Substitutions in a minibinder against DNA polymerase III subunit chi

The target is DNA polymerase III subunit chi from Dethiosulfatarculus sandiegensis.

Target sequence: MFVMDAVRHEFVNLAKVGLAPEKACARLAASLQAGGERVLILCADETQAREMDRLLWEFDPVSFVPHGLMTEEGAEQEPVLICFGEASNRNQAEILISLYIPELPFTGGFKHVIQFVPAEDGPELKKARDRYRELKNSGMQLMHTTHLN

Starting binder sequence: MTAEELEKKIEEEFGPGLLRYARKRVDYDAKVKYGEGKELSEEEKRKVYASAYEIIKRHIEKKKKQ

Predicted complex (target, then binder):
């Protein structure tokens, strides 16, 4: 039996949440992993990926978030995998957290896609708004997030 | 307790998966402090494993109370 699941797209409003995107991502990944979810984090470049790695090790001294970088052995086993460069769901994640607006076809492999609306004006804000409009016009499930617990 | 004894305790109480991440933290701290391909001393490893044990234990206990 073949089942087509609708992808839920969540837009996290960074201005209202009041966090830098990397910190919001770390908090979300930690919470999702603690709930048993498998997460892929897409970073725009290696510098951002290494900041995500540092944050997951260090942002909460009473937290222990199992994770890895795509460049490490055992990437496929990681419940939270940090990826940069060419996007690939190597850890069979069900949830994507993307620190840039990802190619729409790639998002189809996930149940839940989390993206960010930048606090600052610029091309990334335009991309987020354009993607939101595109998804709304195609009837996708959309979710706004203005607060993180 | 020695680093080796703490490794065994983590594995026995929390499983090999969480021991793997405790070892990754040791490797991470070594890289940050001394650079690529370097290792922590045995006393430094012991401290990291002791801290990891307590953090994991608190996390598990917190979940049970929710």
């Amino acid at each position: 039996m073949f089942v087509m699941d609708a992808v839920r797209h969540e837009f996290v409003n960074l201005a209202k949440v009041g966090l830098a995107p990397e910190k919001a991502c770390a908090r979300l990944a930690a919470s999702l992993q603690a709930g048993g979810e498998r997460v892929l984090i897409l970073c725009a470049d290696e510098t951002q990926a290494r900041e995500m790695d540092r944050l997951l090790w260090e942002f909460d001294p009473v937290s222990f978030v199992p994770h890895g970088l795509m460049t490490e052995e055992g990437a496929e086993q990681e419940p939270v995998l940090i990826c940069f460069g060419e996007a690939s769901n190597r850890n069979q994640a069900e949830i994507l957290i993307s620190l840039y607006i990802p190619e729409l076809p790639f998002t189809g492999g996930f149940k839940h896609v989390i993206q960010f609306v930048p606090a600052e004006d610029g091309p990334e804000l335009k991309k987020a708004r354009d993607r939101y409009r595109e998804l709304k016009n195609s009837g996708m499930q959309l979710m706004h997030t203005t607060h993180l617990n | 307790m020695t680093a080796e004894e703490l490794e065994k305790k983590i594995e026995e109480e929390f499983g090999p998966g969480l021991l793997r991440y405790a070892r990754k933290r040791v490797d991470y701290d070594a890289k940050v402090k001394y650079g690529e391909g370097k290792e922590l001393s045995e006393e430094e490893k012991r401290k990291v494993y002791a801290s990891a044990y307590e953090i994991i234990k608190r996390h598990i206990e917190k979940k049970k109370k929710q």

All structures here are predicted, and every change in binding is a computational model's assessment of them, not a measurement.

The first trial combines E36P+H59A and ranks better than the starting design. Binder position 36 lies in a loop and makes no lasting target contact as either glutamate or proline. His59, in helix 3, grazes the target's Ala34, a touch that alanine gives up. Proline may stiffen the loop, but the contacts do not explain the gain, and neither substitution can be credited alone. Both are kept, and this design becomes the reference, the best so far, on which the next trial is built.

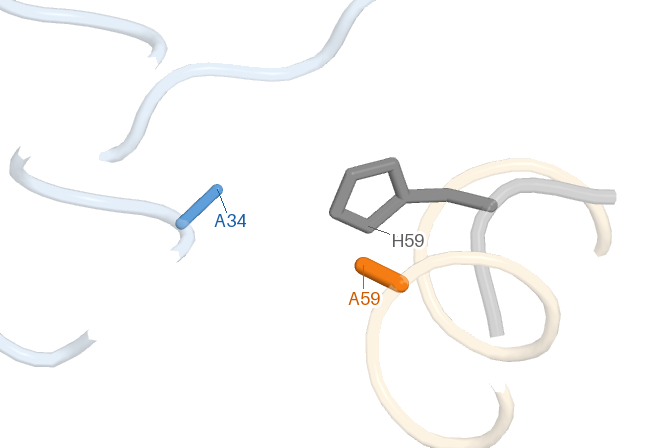
H59A near the target's Ala34, with the old side chain in gray, the new one in orange and the target residue in blue. These views use one predicted model apiece and draw its polar contacts as dashes; the discussion ignores those that don't recur across predictions.

With L18A, in helix 2, predicted binding is stronger. The binder's Leu18 rests against the target's Phe64, whereas alanine has no persistent partner. Losing a hydrophobic contact would not ordinarily help, so the smaller side chain may be leaving its neighbors room to settle. Ala18 joins the reference.

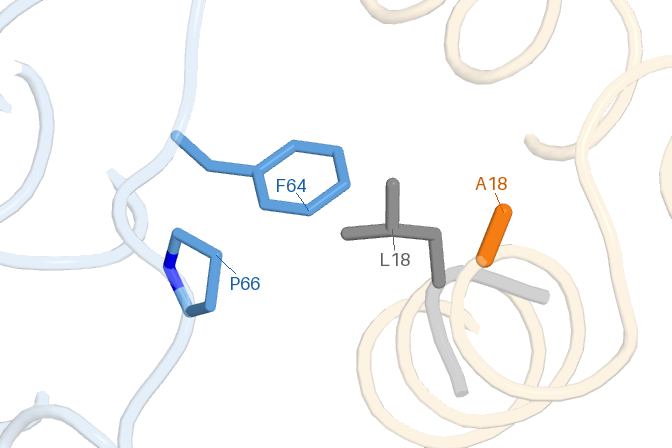
L18A beside the target's Phe64 and Pro66.

The third trial, Y21F+R25H, ranks far worse. Both positions are in helix 2. In the current reference, the binder's Tyr21 lies against the target's Pro66 and Glu78 and hydrogen bonds to the latter. Arg25 lies along the target's Trp57 and hydrogen bonds to its backbone. Phenylalanine lacks the hydroxyl, and histidine lacks arginine's reach. The variant cannot be placed reliably on the target, and the pair does not show how much each change costs.

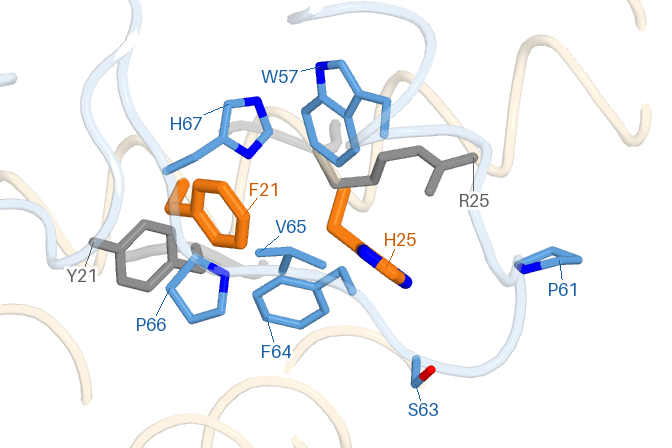
Y21F+R25H with target residues including Trp57, Phe64, Pro66 and His67.

K8E, in helix 1, is predicted to bind more weakly. Neither lysine nor glutamate keeps a contact with the target here, so the interface offers no direct explanation. The charge reversal might act through the binder's fold or through longer-range electrostatics. Lys8 stays.

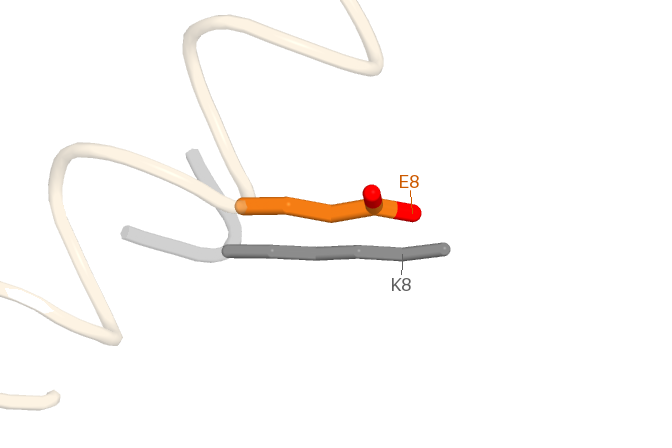
K8E, with no target residue near enough to be drawn.

For K24E+R25F, predicted binding is far weaker. The binder's Lys24, in helix 2, leans on the target's Trp57, hydrogen bonds to the backbone of His67 and forms salt bridges with Glu72 and Glu78. Glutamate would bring a negative charge to this acidic site, while phenylalanine at binder position 25 cannot donate arginine's hydrogen bond. Either could account for the lack of a dependable bound model.

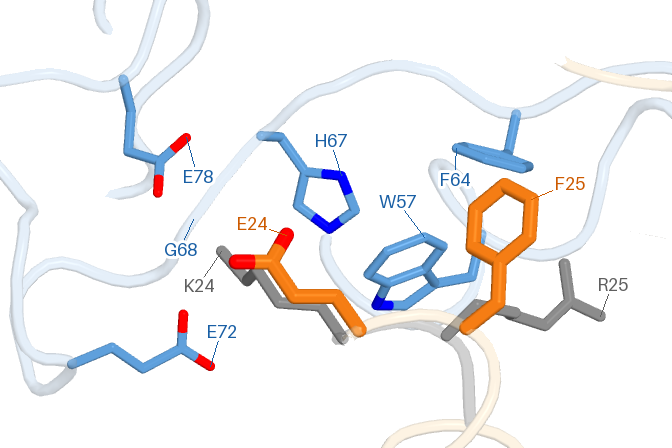
K24E+R25F overlaid on the reference pose, with target residues including Trp57, His67, Glu72 and Glu78.

The sixth trial makes Y21F alone, and it ranks far worse. The ring loses its hydrogen bond to the target's Glu78 but still meets that residue and Pro66, and now also Trp57, Phe64, Val65 and His67. Elsewhere, the binder's Tyr28 stops packing against the target's Glu58, and its Lys31 is no longer near the target's like-charged Arg50. Touching more residues evidently need not mean a better fit. The cost may lie in a shifted seating of helix 2, though the contacts do not settle the cause.

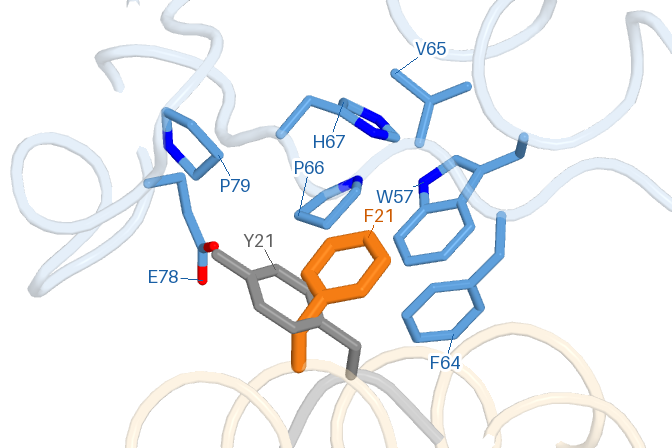
Y21F among target residues including Trp57, Phe64, Pro66 and Glu78.

K24S is predicted to bind far more weakly, and no reliable complex emerges. Serine is uncharged and much shorter than lysine, so it probably can neither pair with the target's Glu72 and Glu78 nor reach Trp57 and the His67 backbone. Replacing the binder's Lys24 is thus costly even when no opposing charge is introduced.

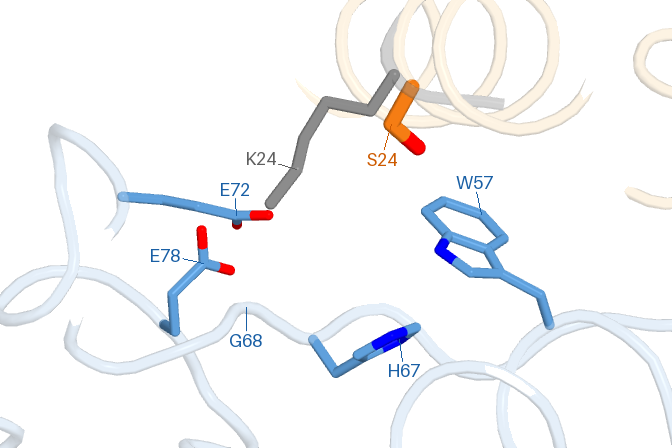
K24S overlaid on the reference pose, near the target's Trp57, His67, Gly68, Glu72 and Glu78.

The eighth trial, R25N, ranks far worse and leaves the binder's placement uncertain. Asparagine can donate a hydrogen bond, but from much closer to the helix than arginine does. The likely requirement is a donor on a long side chain, able to lie along the target's Trp57 and still reach its backbone. That reading also fits the earlier pairs containing histidine or phenylalanine here.

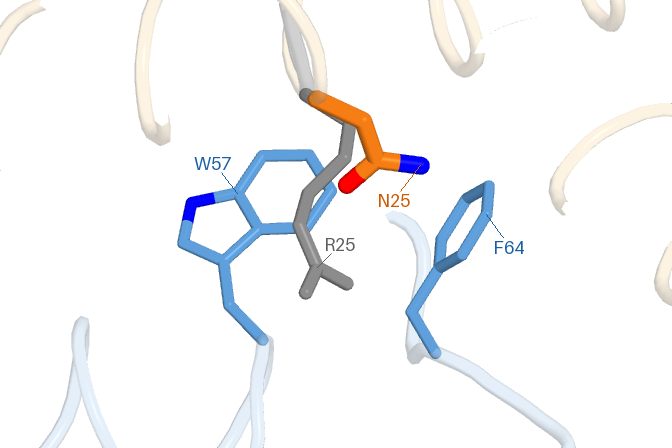
R25N overlaid on the reference pose, beside the target's Trp57 and Phe64.

With Y21W, the design is predicted to bind far more tightly. Tyrosine's contacts with the target's Pro66 and Glu78 give way to tryptophan packing against Trp57, Phe64 and Pro66. The binder's Ala59 also comes to rest on the target's Phe64, and its Lys31 is no longer close to the target's Arg50.

The comparison with Y21F is instructive. Both variants lose the hydrogen bond to Glu78 and the like-charge approach, so neither loss explains their opposite outcomes. More plausibly, the large indole fills this nonpolar patch well enough to repay the missing hydrogen bond, while the smaller phenyl ring does not. Trp21 is carried into the reference.

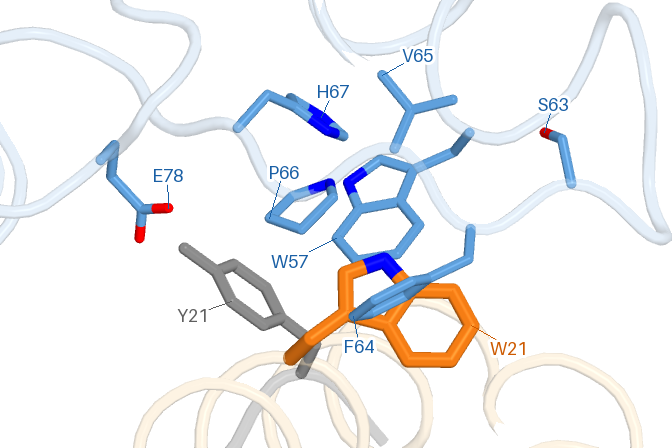
Y21W with target residues including Trp57, Phe64, Pro66 and Glu78.

The tenth trial, Y28F+I56V, ranks far worse than this new reference. In helix 2, the binder's Phe28 keeps tyrosine's packing against the target's Trp57 and Glu58 but cannot hydrogen bond to Glu58. In helix 3, Val56 still meets the target's Phe64, with less bulk than isoleucine. The missing hydrogen bond is the visible difference, although looser packing may contribute, and the trial does not separate them.

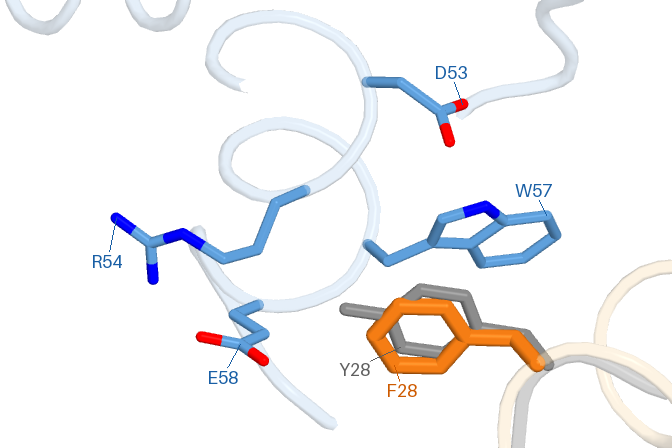
Y28F beside the target's Asp53, Arg54, Trp57 and Glu58.

S41T leaves predicted binding essentially unchanged. This binder loop position has no regular contact with the target before or after, so the added methyl group presumably has little to act on. The reference keeps Ser41.

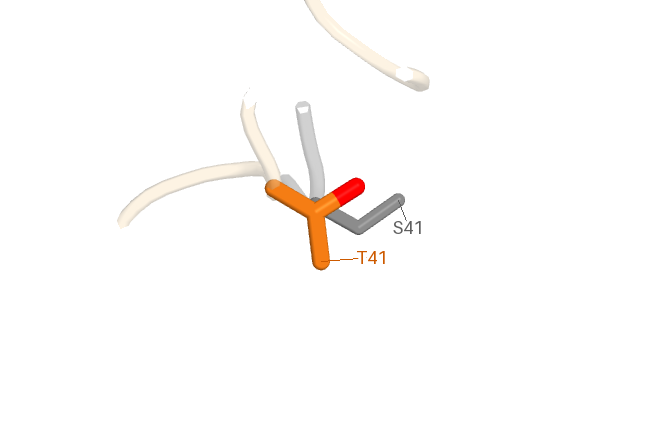
S41T, with no target residue close enough to appear.

W21M+Y28M is predicted to bind far more weakly. In the reference, the binder's Trp21 covers the target's Trp57, Phe64 and Pro66, while its Tyr28 engages Trp57 and Glu58. The variant has no trustworthy bound arrangement. Methionine is hydrophobic but flexible, with neither a flat ring nor a hydroxyl, which suggests that nonpolar character alone is insufficient at one or both positions.

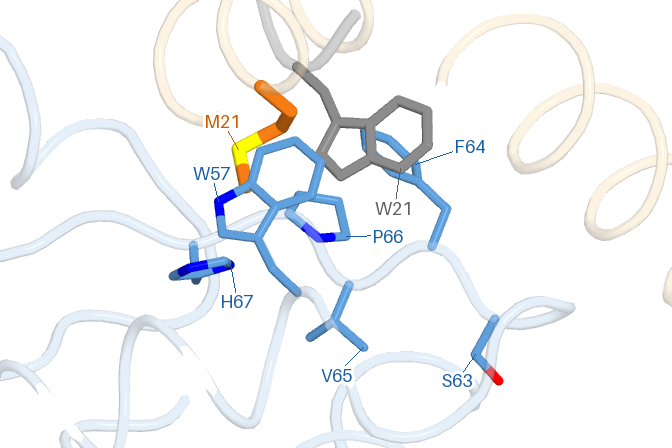
W21M among target residues including Trp57, Phe64 and Pro66.

The thirteenth trial pairs R25H+I55K and ranks far worse, with no well-defined complex. The binder's Ile55, in helix 3, normally sits against the target's Val62, Ser63 and Phe64, and lysine would put a charge on this largely nonpolar loop. Histidine probably also falls short of arginine's hold on the target's Trp57. Since replacing Arg25 can be very costly by itself, the share due to I55K is unknown.

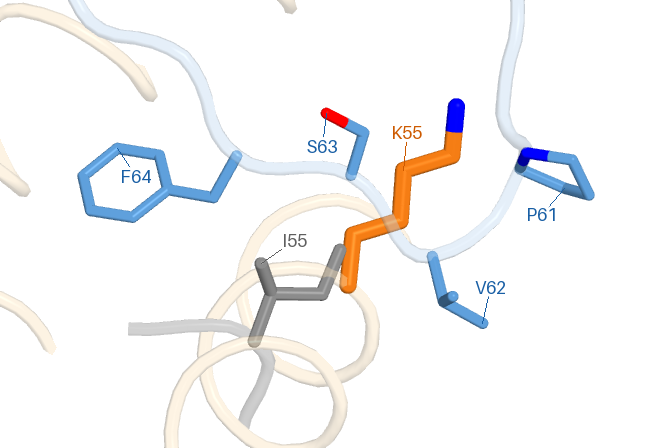
I55K beside the target's Pro61, Val62, Ser63 and Phe64.

Under A18D+K63H, predicted binding is far weaker. In the current reference the binder's Ala18 just brushes the target's Phe64, as does the new aspartate. In helix 3, Lys63 lightly touches the target's Ala34 and Gly36, whereas histidine hydrogen bonds to the Ala34 backbone. The binder's Ile55 also loses its packing against the target's Ser63. A carboxylate beside a nonpolar ring, or a shift of helix 3, may outweigh the new bond, but neither substitution is tested alone.

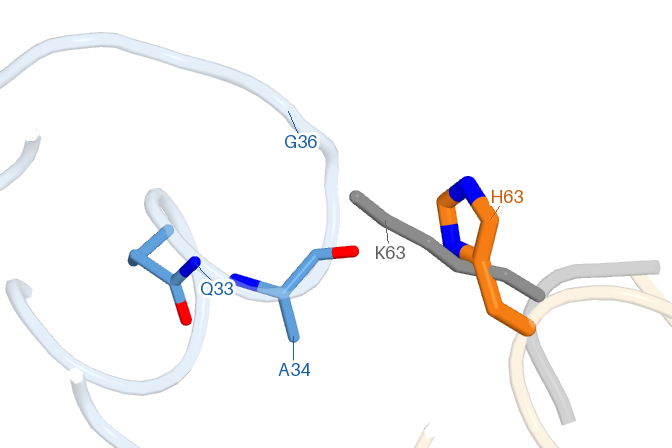
K63H near the target's Gln33, Ala34 and Gly36.

The fifteenth trial, I55L, ranks worse. Isoleucine spans the target's Val62, Ser63 and Phe64, but leucine retains only Val62. These side chains have the same size and differ in where they branch, so shape is the likely reason that isoleucine suits this loop better.

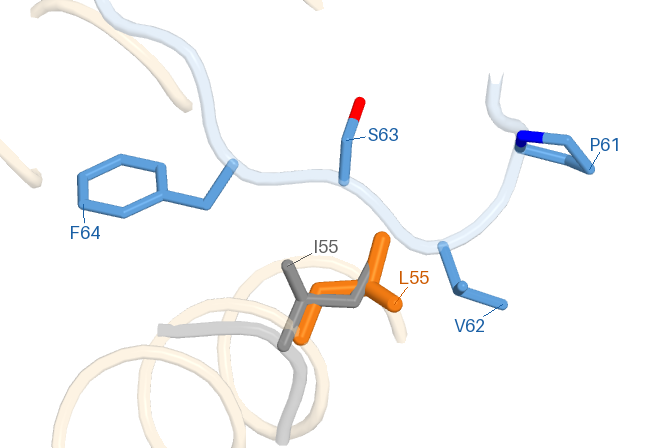
I55L against the target's Pro61, Val62, Ser63 and Phe64.

K24E on its own is predicted to bind far more weakly, and the binder finds no reliable position. Where lysine forms salt bridges with the target's Glu72 and Glu78, glutamate would be expected to repel them. Together with K24S, this points to a need for a long, positively charged side chain.

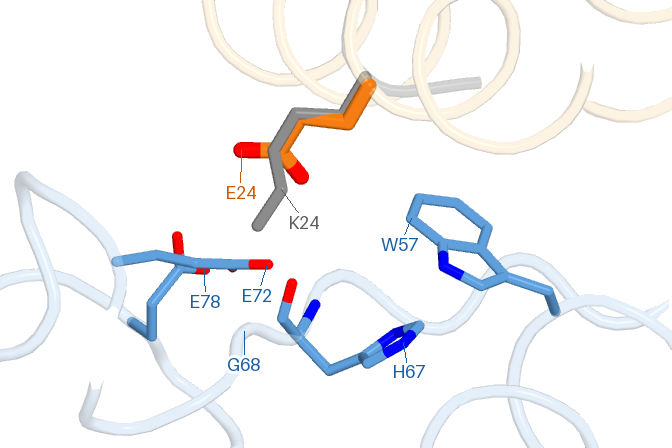
K24E with the target's Trp57, His67, Gly68, Glu72 and Glu78.

D29I ranks about level with the reference. Although it follows Tyr28 in the binder's helix 2, position 29 makes no sustained target contact as either residue, which probably explains why so large a chemical change matters so little. Asp29 is retained.

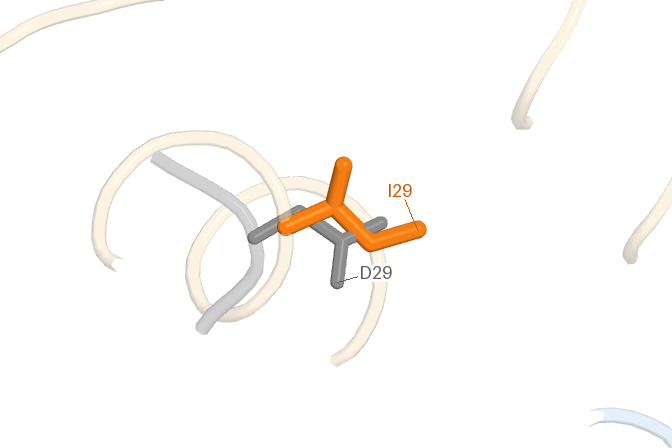
D29I, with no target residue within drawing distance.

The best design overall is that of the ninth trial, E36P+H59A+L18A+Y21W, which ranks far better than the start and has a confidently predicted interface.

Final binder sequence: MTAEELEKKIEEEFGPGALRWARKRVDYDAKVKYGPGKELSEEEKRKVYASAYEIIKRAIEKKKKQ

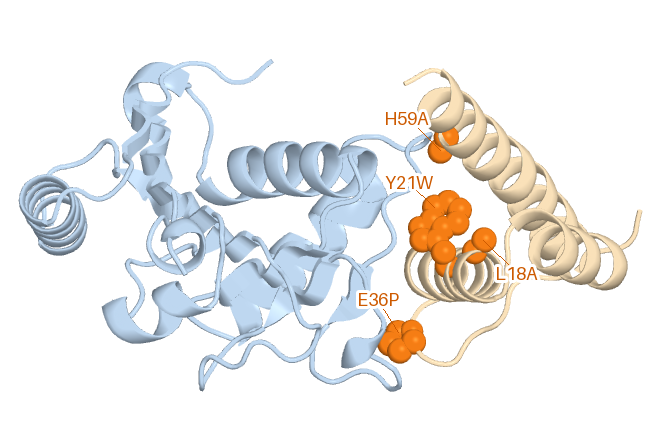
The whole final complex, with the target in pale blue, the binder in pale orange and the side chains that differ from the start as orange spheres.

The predictions favor a binder whose helix 2 combines aromatic packing around the target's Trp57 with polar contacts alongside it. Binder position 21 does best as tryptophan, against the target's Trp57, Phe64 and Pro66. Position 24 calls for lysine to meet the target's Glu72, Glu78 and His67 backbone, and position 25 for arginine to reach the Trp57 backbone. The binder's Tyr28 offers a ring and a hydroxyl to the target's Glu58, though its importance is inferred only from paired substitutions. Its Arg20 forms a salt bridge with the target's Glu78 but is never varied.

On helix 3, the favored design lays nonpolar Ile55, Ile56 and Ala59 against the target loop bearing Phe64, and nearby on helix 2, alanine is preferred to leucine at position 18. The predictions argue against removing or reversing the charge at 24, shortening the side chain at 25, and using phenylalanine at 21 or leucine at 55. Less certainly, they discourage new charges beside the target's Phe64. Positions away from the interface can be tolerant, but K8E shows that even these can weaken predicted binding.